# Reading an antibody interface with a maize pentatricopeptide repeat protein

The target is a pentatricopeptide repeat-containing protein from Zea mays, or possibly one domain of it: MISDAVLVLDRMPRQDTISWNSVISGCSSNGLNSEAIELFIRMWTQGQELDSVDSVTLLSVLPACAQSRYWFAGRVVHGYSVKTGLIGETSLANSLLDMYSNCSDW

The starting binder is an antibody Fv: VH: QVQLVQSGAEVKKPGASVKVSCKASGYTSTYYEDSWVRQAPGQGLEWMGVILGESVTIYAQKLQGRVTMTTDTSTSTAYMELRSLRSDDTAVYYCARSEGEPMDVWGQGTTVTVSS VL: DIQMTQSPSSLSASVGDRVTITCRASEDVDDHLSWYQQKPGKAPKLLIYAADNLYTGVPSRFSGSGSGTDFTLTISSLQPEDFATYYCQQDLYLTTFGQGTKLEIK

A model of the two together, with the target as the first chain:
Amino acid sequence: MISDAVLVLDRMPRQDTISWNSVISGCSSNGLNSEAIELFIRMWTQGQELDSVDSVTLLSVLPACAQSRYWFAGRVVHGYSVKTGLIGETSLANSLLDMYSNCSDW
Amino acid sequence: QVQLVQSGAEVKKPGASVKVSCKASGYTSTYYEDSWVRQAPGQGLEWMGVILGESVTIYAQKLQGRVTMTTDTSTSTAYMELRSLRSDDTAVYYCARSEGEPMDVWGQGTTVTVSS
Amino acid sequence: DIQMTQSPSSLSASVGDRVTITCRASEDVDDHLSWYQQKPGKAPKLLIYAADNLYTGVPSRFSGSGSGTDFTLTISSLQPEDFATYYCQQDLYLTTFGQGTKLEIK
Repeated sequence: MISDAVLVLDRMPRQDTISWNSVISGCSSNGLNSEAIELFIRMWTQGQELDSVDSVTLLSVLPACAQSRYWFAGRVVHGYSVKTGLIGETSLANSLLDMYSNCSDW
Repeated sequence: QVQLVQSGAEVKKPGASVKVSCKASGYTSTYYEDSWVRQAPGQGLEWMGVILGESVTIYAQKLQGRVTMTTDTSTSTAYMELRSLRSDDTAVYYCARSEGEPMDVWGQGTTVTVSS
Repeated sequence: DIQMTQSPSSLSASVGDRVTITCRASEDVDDHLSWYQQKPGKAPKLLIYAADNLYTGVPSRFSGSGSGTDFTLTISSLQPEDFATYYCQQDLYLTTFGQGTKLEIK
């Protein structure tokens, strides 16, 4: 549940990119897809947008986007990658391709 | 085939709030996203925001702080509440669902008139 | 945010004419571009998604093309029911609609 992940983040004395990425990755790898996406959106809207979200953030949330089939979330990650130039990283580009191949209704 | 049916027309005074409902009926995907789009008289379409499933929301920046989008899965109903209404909020408000393709199902629209 | 500009803002045409409407994005949106038709007093209807994919049930006289920043909607032979307002929409990074193109009977 997102509430458990939020409780962990709220209790940390300082929240940085590594902390956010760790919780997002933990949610994503445990099949908590909506929670991973909501944490990503929270990080993106509440933090320093371009400097806070990095390629590890995007790699951490993409499996959740693919499995949940929330098209808007996947497109936000894709667009952010293009706008910041992070799409040039091979691992991120491959993860985006994997996301789209798992979303048969794209 | 899903159908979206919206609540009826509203007339409000400046400073009030409005909450428009959008009830889904018929067969629908487990995974869907509901956007809200408004159209002022004689104007184009303006995206207001999206709710992903039940809890994750993204709002248009100009509406941040004035809008809340929610869902009630027990009744298959989405809601959009717009607060601190102004005369330039007069518009037809649409819900639009994405079930694979972007905004492929639309509600019939709800006219909200804000006048003193 | 990504601005979407349609051209022309209005045009007049006769039944049987070939019509093209263009849409330009202020930033690269890849193929994340949709076209909608709206008749007075009615909700919009999806025509084209992902730049060139015809939505189910839409007549084959409608087609889309383009990628990146420049997109075109084509109606190969106008029918009486095609007189409407047409909107493009990008959904790569959030969502933005073009201002609309009103197609009127000549």

The site is mostly helical. The antibody's heavy chain (HC) surrounds target F72 and reaches E38, I41 and the loop residues R69 and Y70. Its light chain (LC) meets target W44 and the stretch from R75 to K83.

Binder residues carry HC or LC; unprefixed residues belong to the target. Numbering runs sequentially along each chain, with no antibody scheme. Every structure and outcome here comes from prediction, and binding has not been measured.

## 1. HC T57G and LC L94S

HC T57 in CDR-H2 grazes target I41, while LC L94 in CDR-L3 rests against W44. What happens when they become glycine and serine, respectively?

The mutant scores below the starting design, which remains the running best. It has no reliable pose. Serine may cover W44 poorly, or glycine may loosen CDR-H2, but the two effects cannot be separated.

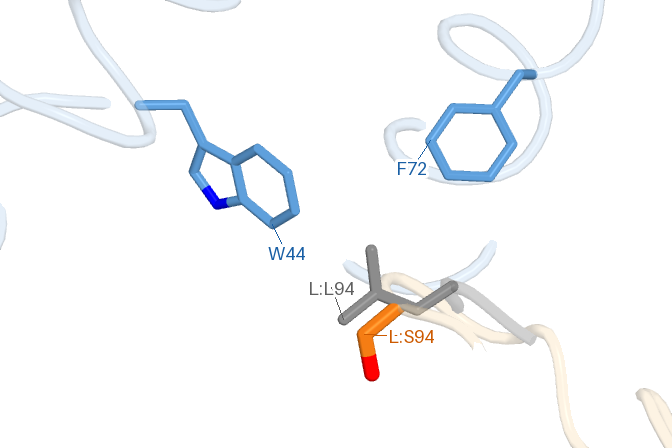
LC L94S beside target W44 and F72, with the old side chain gray, the new one orange and target residues blue. The close-ups each come from a single predicted structure, whose polar contacts are dashed; only those that persist from model to model count as bonds in the text.

## 2. HC I58F and LC D30E

HC I58 in CDR-H2 contacts target I41 and F72, and LC D30 in CDR-L1 only just reaches H78. How does the design fare with an aromatic ring at the first position and a longer acid at the second?

The modelled interface improves greatly, and both substitutions enter the running best. HC F58 keeps I41 and F72 and adds W44, A73 and V76, while LC E30 hydrogen-bonds to H78. Elsewhere, HC V56 gains Y70 and LC Y93 gains V76, although HC E33 stops packing against Y70 and W71.

The ring probably fills a hydrophobic patch more completely, and glutamate's extra methylene may bring its carboxylate within bonding distance. Neither substitution can take the credit alone.

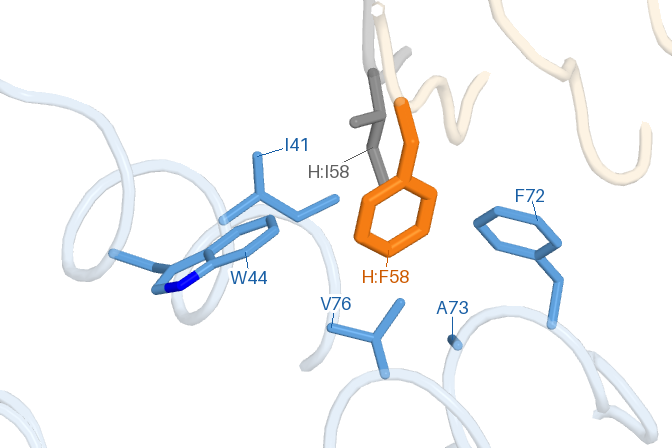
HC I58F with target I41, W44, F72, A73 and V76.

## 3. HC L52I and HC F58K

In CDR-H2, HC L52 lies against target Y70 and F72, and HC F58 covers the patch around I41 and W44. What follows from an isomeric swap at HC 52 together with lysine at HC 58?

The pair is predicted to be severely damaging and is dropped. No dependable pose emerges. Burying a charge among nonpolar residues is a plausible cause, though isoleucine's branching near the backbone could also disturb packing.

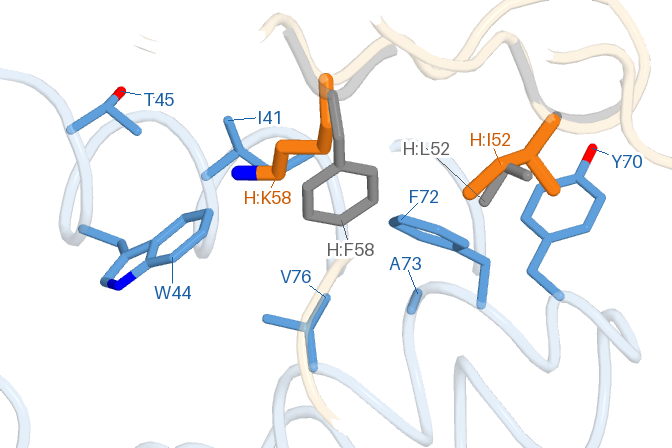
HC F58K and HC L52I, laid onto the earlier design's pose, with target I41, W44, Y70, F72 and V76.

## 4. HC V56W and LC L94M

HC V56 in CDR-H2 touches target S34, E38 and Y70, and LC L94 now contacts both W44 and F72. What do tryptophan and methionine do in their places?

The mutant scores far below the running best and is set aside. Its placement on the target is uncertain. Tryptophan may be too large for valine's space, and flexible methionine may fit the aromatic pair less well than leucine.

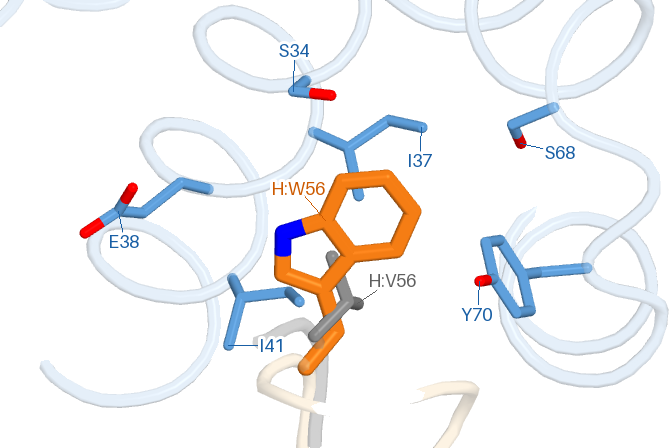
HC V56W with target S34, I37, E38, I41, S68 and Y70.

## 5. HC T30E

HC T30 in CDR-H1 makes no consistent contact with the target. Does a negative charge here change anything?

The substitution is predicted to be tolerated, with no clear gain, so the running best keeps threonine. Glutamate finds no lasting partner either, which suggests that this position lies outside the interface.

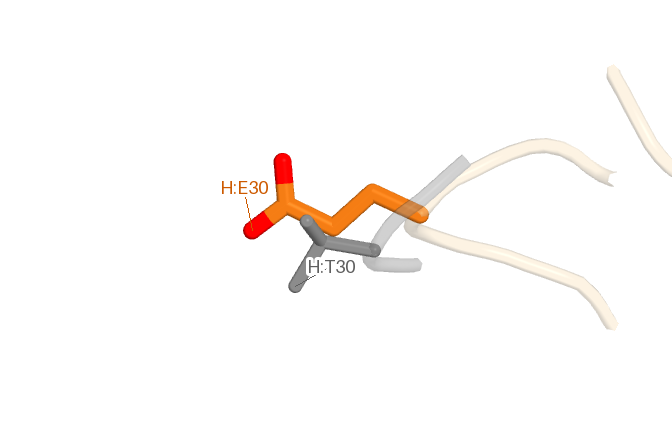
HC T30E, with no target residue close enough to be drawn.

## 6. HC Y31Q

HC Y31 in CDR-H1 leans on the target loop at R69. What is the effect of exchanging its ring for glutamine's flexible amide?

The mutant scores about level with the running best and is not adopted. HC Q31 still meets R69 and also reaches W106. An aromatic ring seems unnecessary here, and an added contact need not mean a better design.

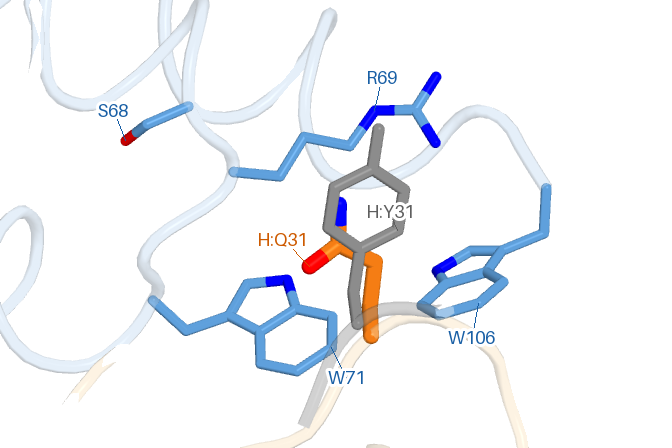
HC Y31Q with target S68, R69, W71 and W106.

## 7. LC T95L

LC T95 in CDR-L3 brushes target F72. How does the larger, nonpolar leucine compare?

The modelled interface neither improves nor deteriorates appreciably, and threonine stays. LC L95 does pack against F72. Several binder residues already surround that ring, so further coverage may add little.

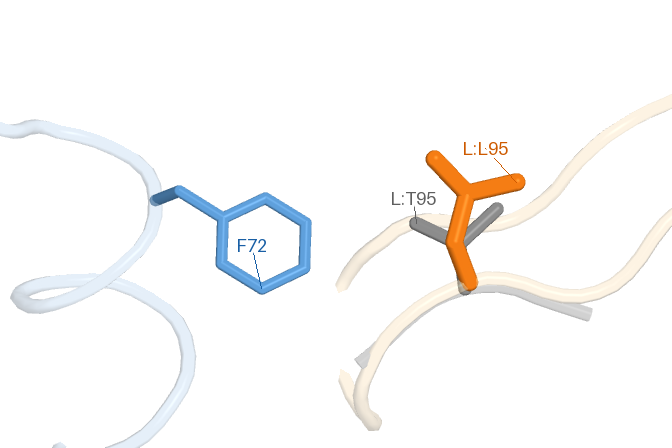
LC T95L beside target F72.

## 8. HC V50F

HC V50 in CDR-H2 sits against target F72. What happens if it too becomes phenylalanine?

The substitution is predicted to destabilize the complex strongly, so valine is retained. No convincing pose results. With framework HC W47, HC L52 and HC F58 also gathered around F72, there is probably no room for another ring.

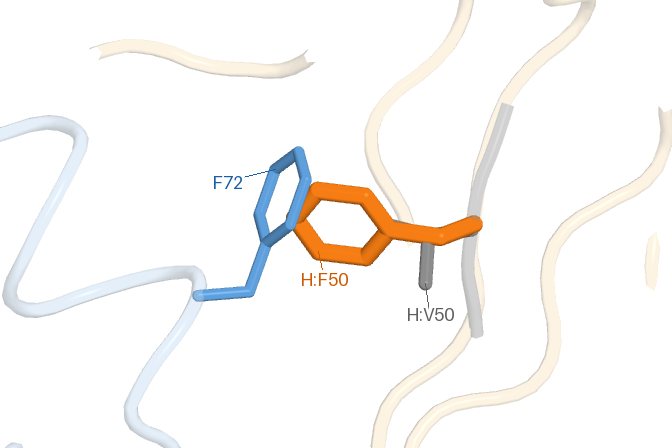
HC V50F, laid onto the earlier design's pose, beside target F72.

## 9. HC F58H

HC F58 contacts target I41, W44, F72, A73 and V76. How does histidine, another flat ring, perform here?

The modelled interface deteriorates sharply, and phenylalanine stays. The mutant cannot be placed with confidence. Histidine is smaller and more polar, and its nitrogens may give up water without finding new partners. This single substitution shows that the position matters in the predictions. A preference for a large nonpolar side chain would also fit the isoleucine and lysine variants.

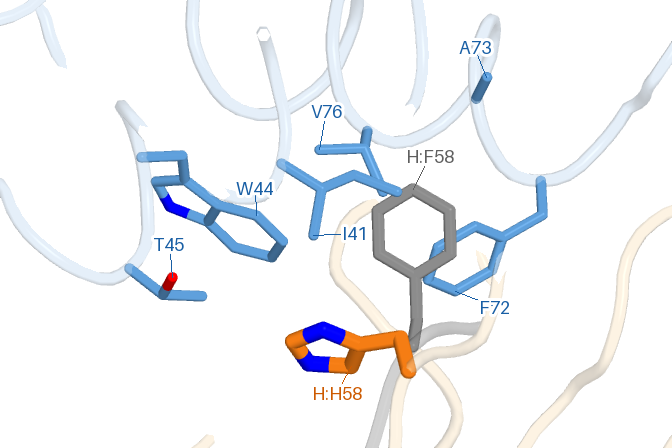
HC F58H with target I41, W44, T45, F72, A73 and V76.

## 10. HC E33P

HC E33 in CDR-H1 packs against target F72, hydrogen-bonds to its backbone and forms a salt bridge with R75. What comes of replacing it with proline?

Proline is predicted to be tolerated, scoring about the same, and the running best is unchanged. HC P33 has no persistent target contact, and HC Y31 loses R69 as well. The contacts do not explain why these losses cost so little.

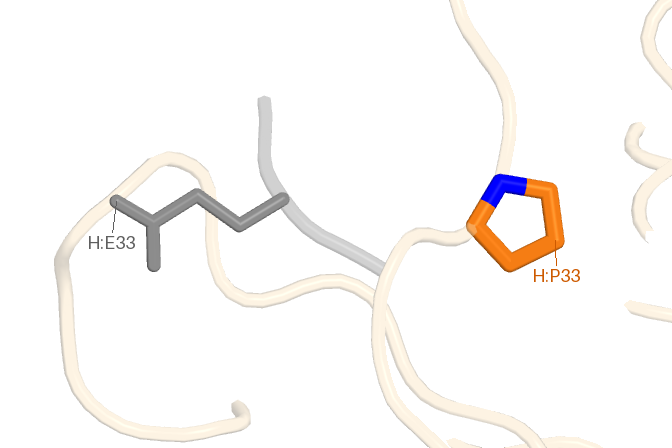
HC E33P, with the old binder laid onto the new pose and no target residue near enough to be drawn.

## 11. HC S55Y

HC S55 in CDR-H2 hydrogen-bonds to target E38. What happens with tyrosine, which carries its hydroxyl on a ring?

The mutant scores below the running best and is discarded. HC Y55 only skims S34 and E38, and the hydrogen bond is gone. Serine's short reach probably suits the acid, whereas tyrosine holds its hydroxyl too far out.

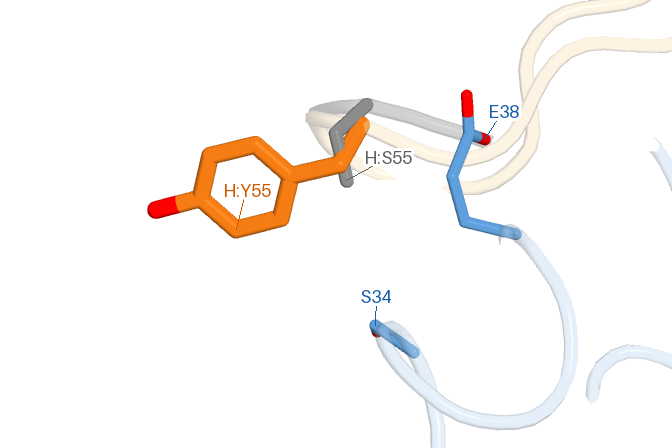
HC S55Y with target S34 and E38.

## 12. LC D28A and LC E30Y

In CDR-L1, LC D28 touches target V82 and LC E30 hydrogen-bonds to H78. How does the design respond when these acids become alanine and tyrosine?

It scores on a par with the running best, and neither substitution is kept. LC A28 has no steady partner, LC Y30 lies against both H78 and V82, and HC E33 loses its packing with F72. Tyrosine's broad surface may make up for the lost interactions.

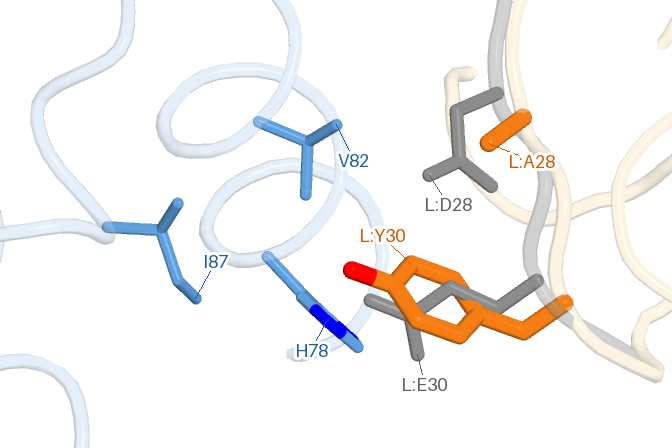
LC E30Y and LC D28A with target H78, V82 and I87.

## 13. HC S55T and LC L94G

HC S55 bonds to target E38, while LC L94 contacts W44 and F72. What results from adding a methyl group to the first and removing the side chain of the second?

The combination is predicted to be highly damaging and is not carried forward. No trustworthy pose is found. Glycine may leave a gap beside the two rings and make CDR-L3 more mobile, while threonine may disturb the bond to E38. Every mutant lacking LC L94 scores lower, but each also carries a second substitution.

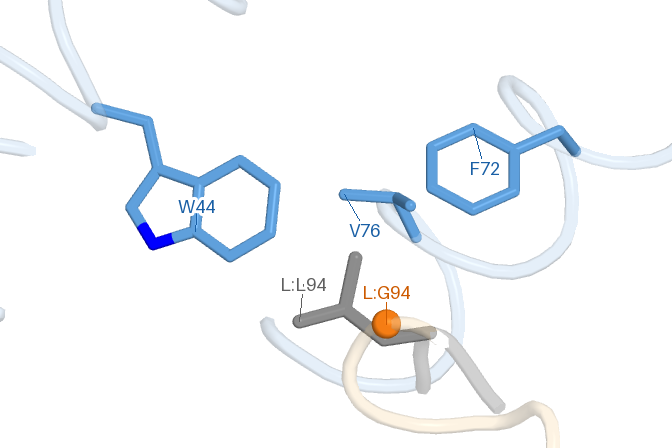
LC L94G with target W44, F72 and V76.

## 14. LC H32F

LC H32 in CDR-L1 rests on target R75. What does phenylalanine do in its place?

The substitution is predicted to stabilize the complex and joins the running best. LC F32 keeps R75 and adds H78. Its slightly larger, nonpolar ring probably spans the two side chains better, and an aromatic face can interact favorably with arginine's positive charge.

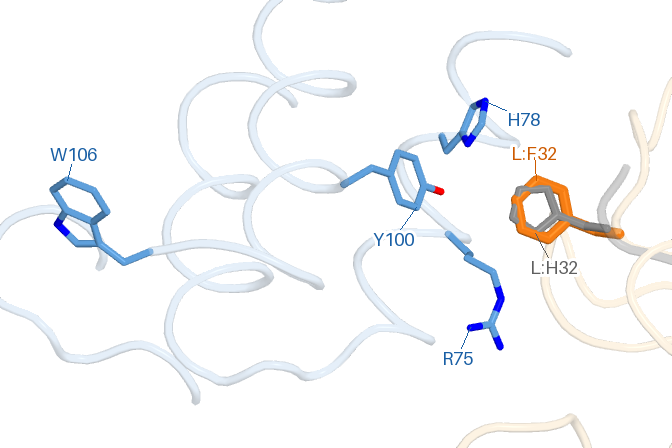
LC H32F with target R75, H78, Y100 and W106.

## 15. HC E33S

In the new running best, HC E33 touches target F72 and hydrogen-bonds to its backbone. How does the shorter, neutral serine compare?

The mutant scores about the same, so glutamate remains. HC S33 holds no regular contact with the target. As with proline, the lost bond seems to matter little, perhaps because it barely repays the cost of stripping water from glutamate.

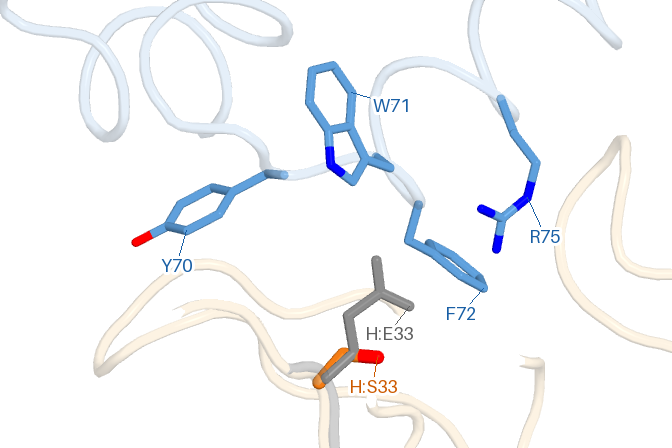
HC E33S with target Y70, W71, F72 and R75.

## The final design

The best design overall is mutant 14, carrying HC I58F, LC D30E and LC H32F. It scores far above the start, and its interface is predicted with moderate confidence.

Its sequences are: VH: QVQLVQSGAEVKKPGASVKVSCKASGYTSTYYEDSWVRQAPGQGLEWMGVILGESVTFYAQKLQGRVTMTTDTSTSTAYMELRSLRSDDTAVYYCARSEGEPMDVWGQGTTVTVSS VL: DIQMTQSPSSLSASVGDRVTITCRASEDVEDFLSWYQQKPGKAPKLLIYAADNLYTGVPSRFSGSGSGTDFTLTISSLQPEDFATYYCQQDLYLTTFGQGTKLEIK

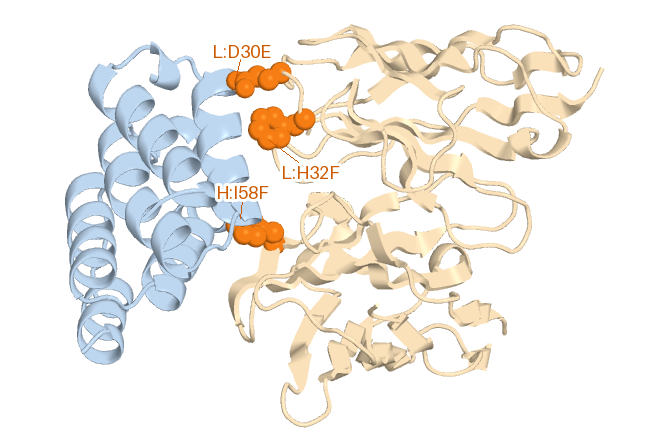
The whole final complex, with the target pale blue, the binder pale orange and side chains that differ from the start as orange spheres.

## What this target wants from a binder

The predictions favor closely fitted nonpolar packing around target F72 and W44. That means phenylalanine at HC 58 and compact valine at HC 50, supported by HC W47, HC L52 and LC L94. The two leucines are never varied alone, so their importance is less certain.

At target R75 and H78, phenylalanine is favored over histidine at LC 32, while LC 30 appears to accept either a hydrogen-bonding glutamate or a packing tyrosine. Near target E38, a small hydrogen-bond donor suits HC 55. The model also retains salt bridges from LC D91 to R75 and LC E27 to K83, along with packing by LC L92 and LC Y93, though these positions go untested.

The predictions argue against polar or charged residues at HC 58 and bulky rings at HC 50 or HC 55. Paired substitutions also suggest caution about enlarging HC 56 or replacing LC L94. HC 30, HC 31, HC 33 and LC 95 tolerate the substitutions tried, but gain nothing clear from them.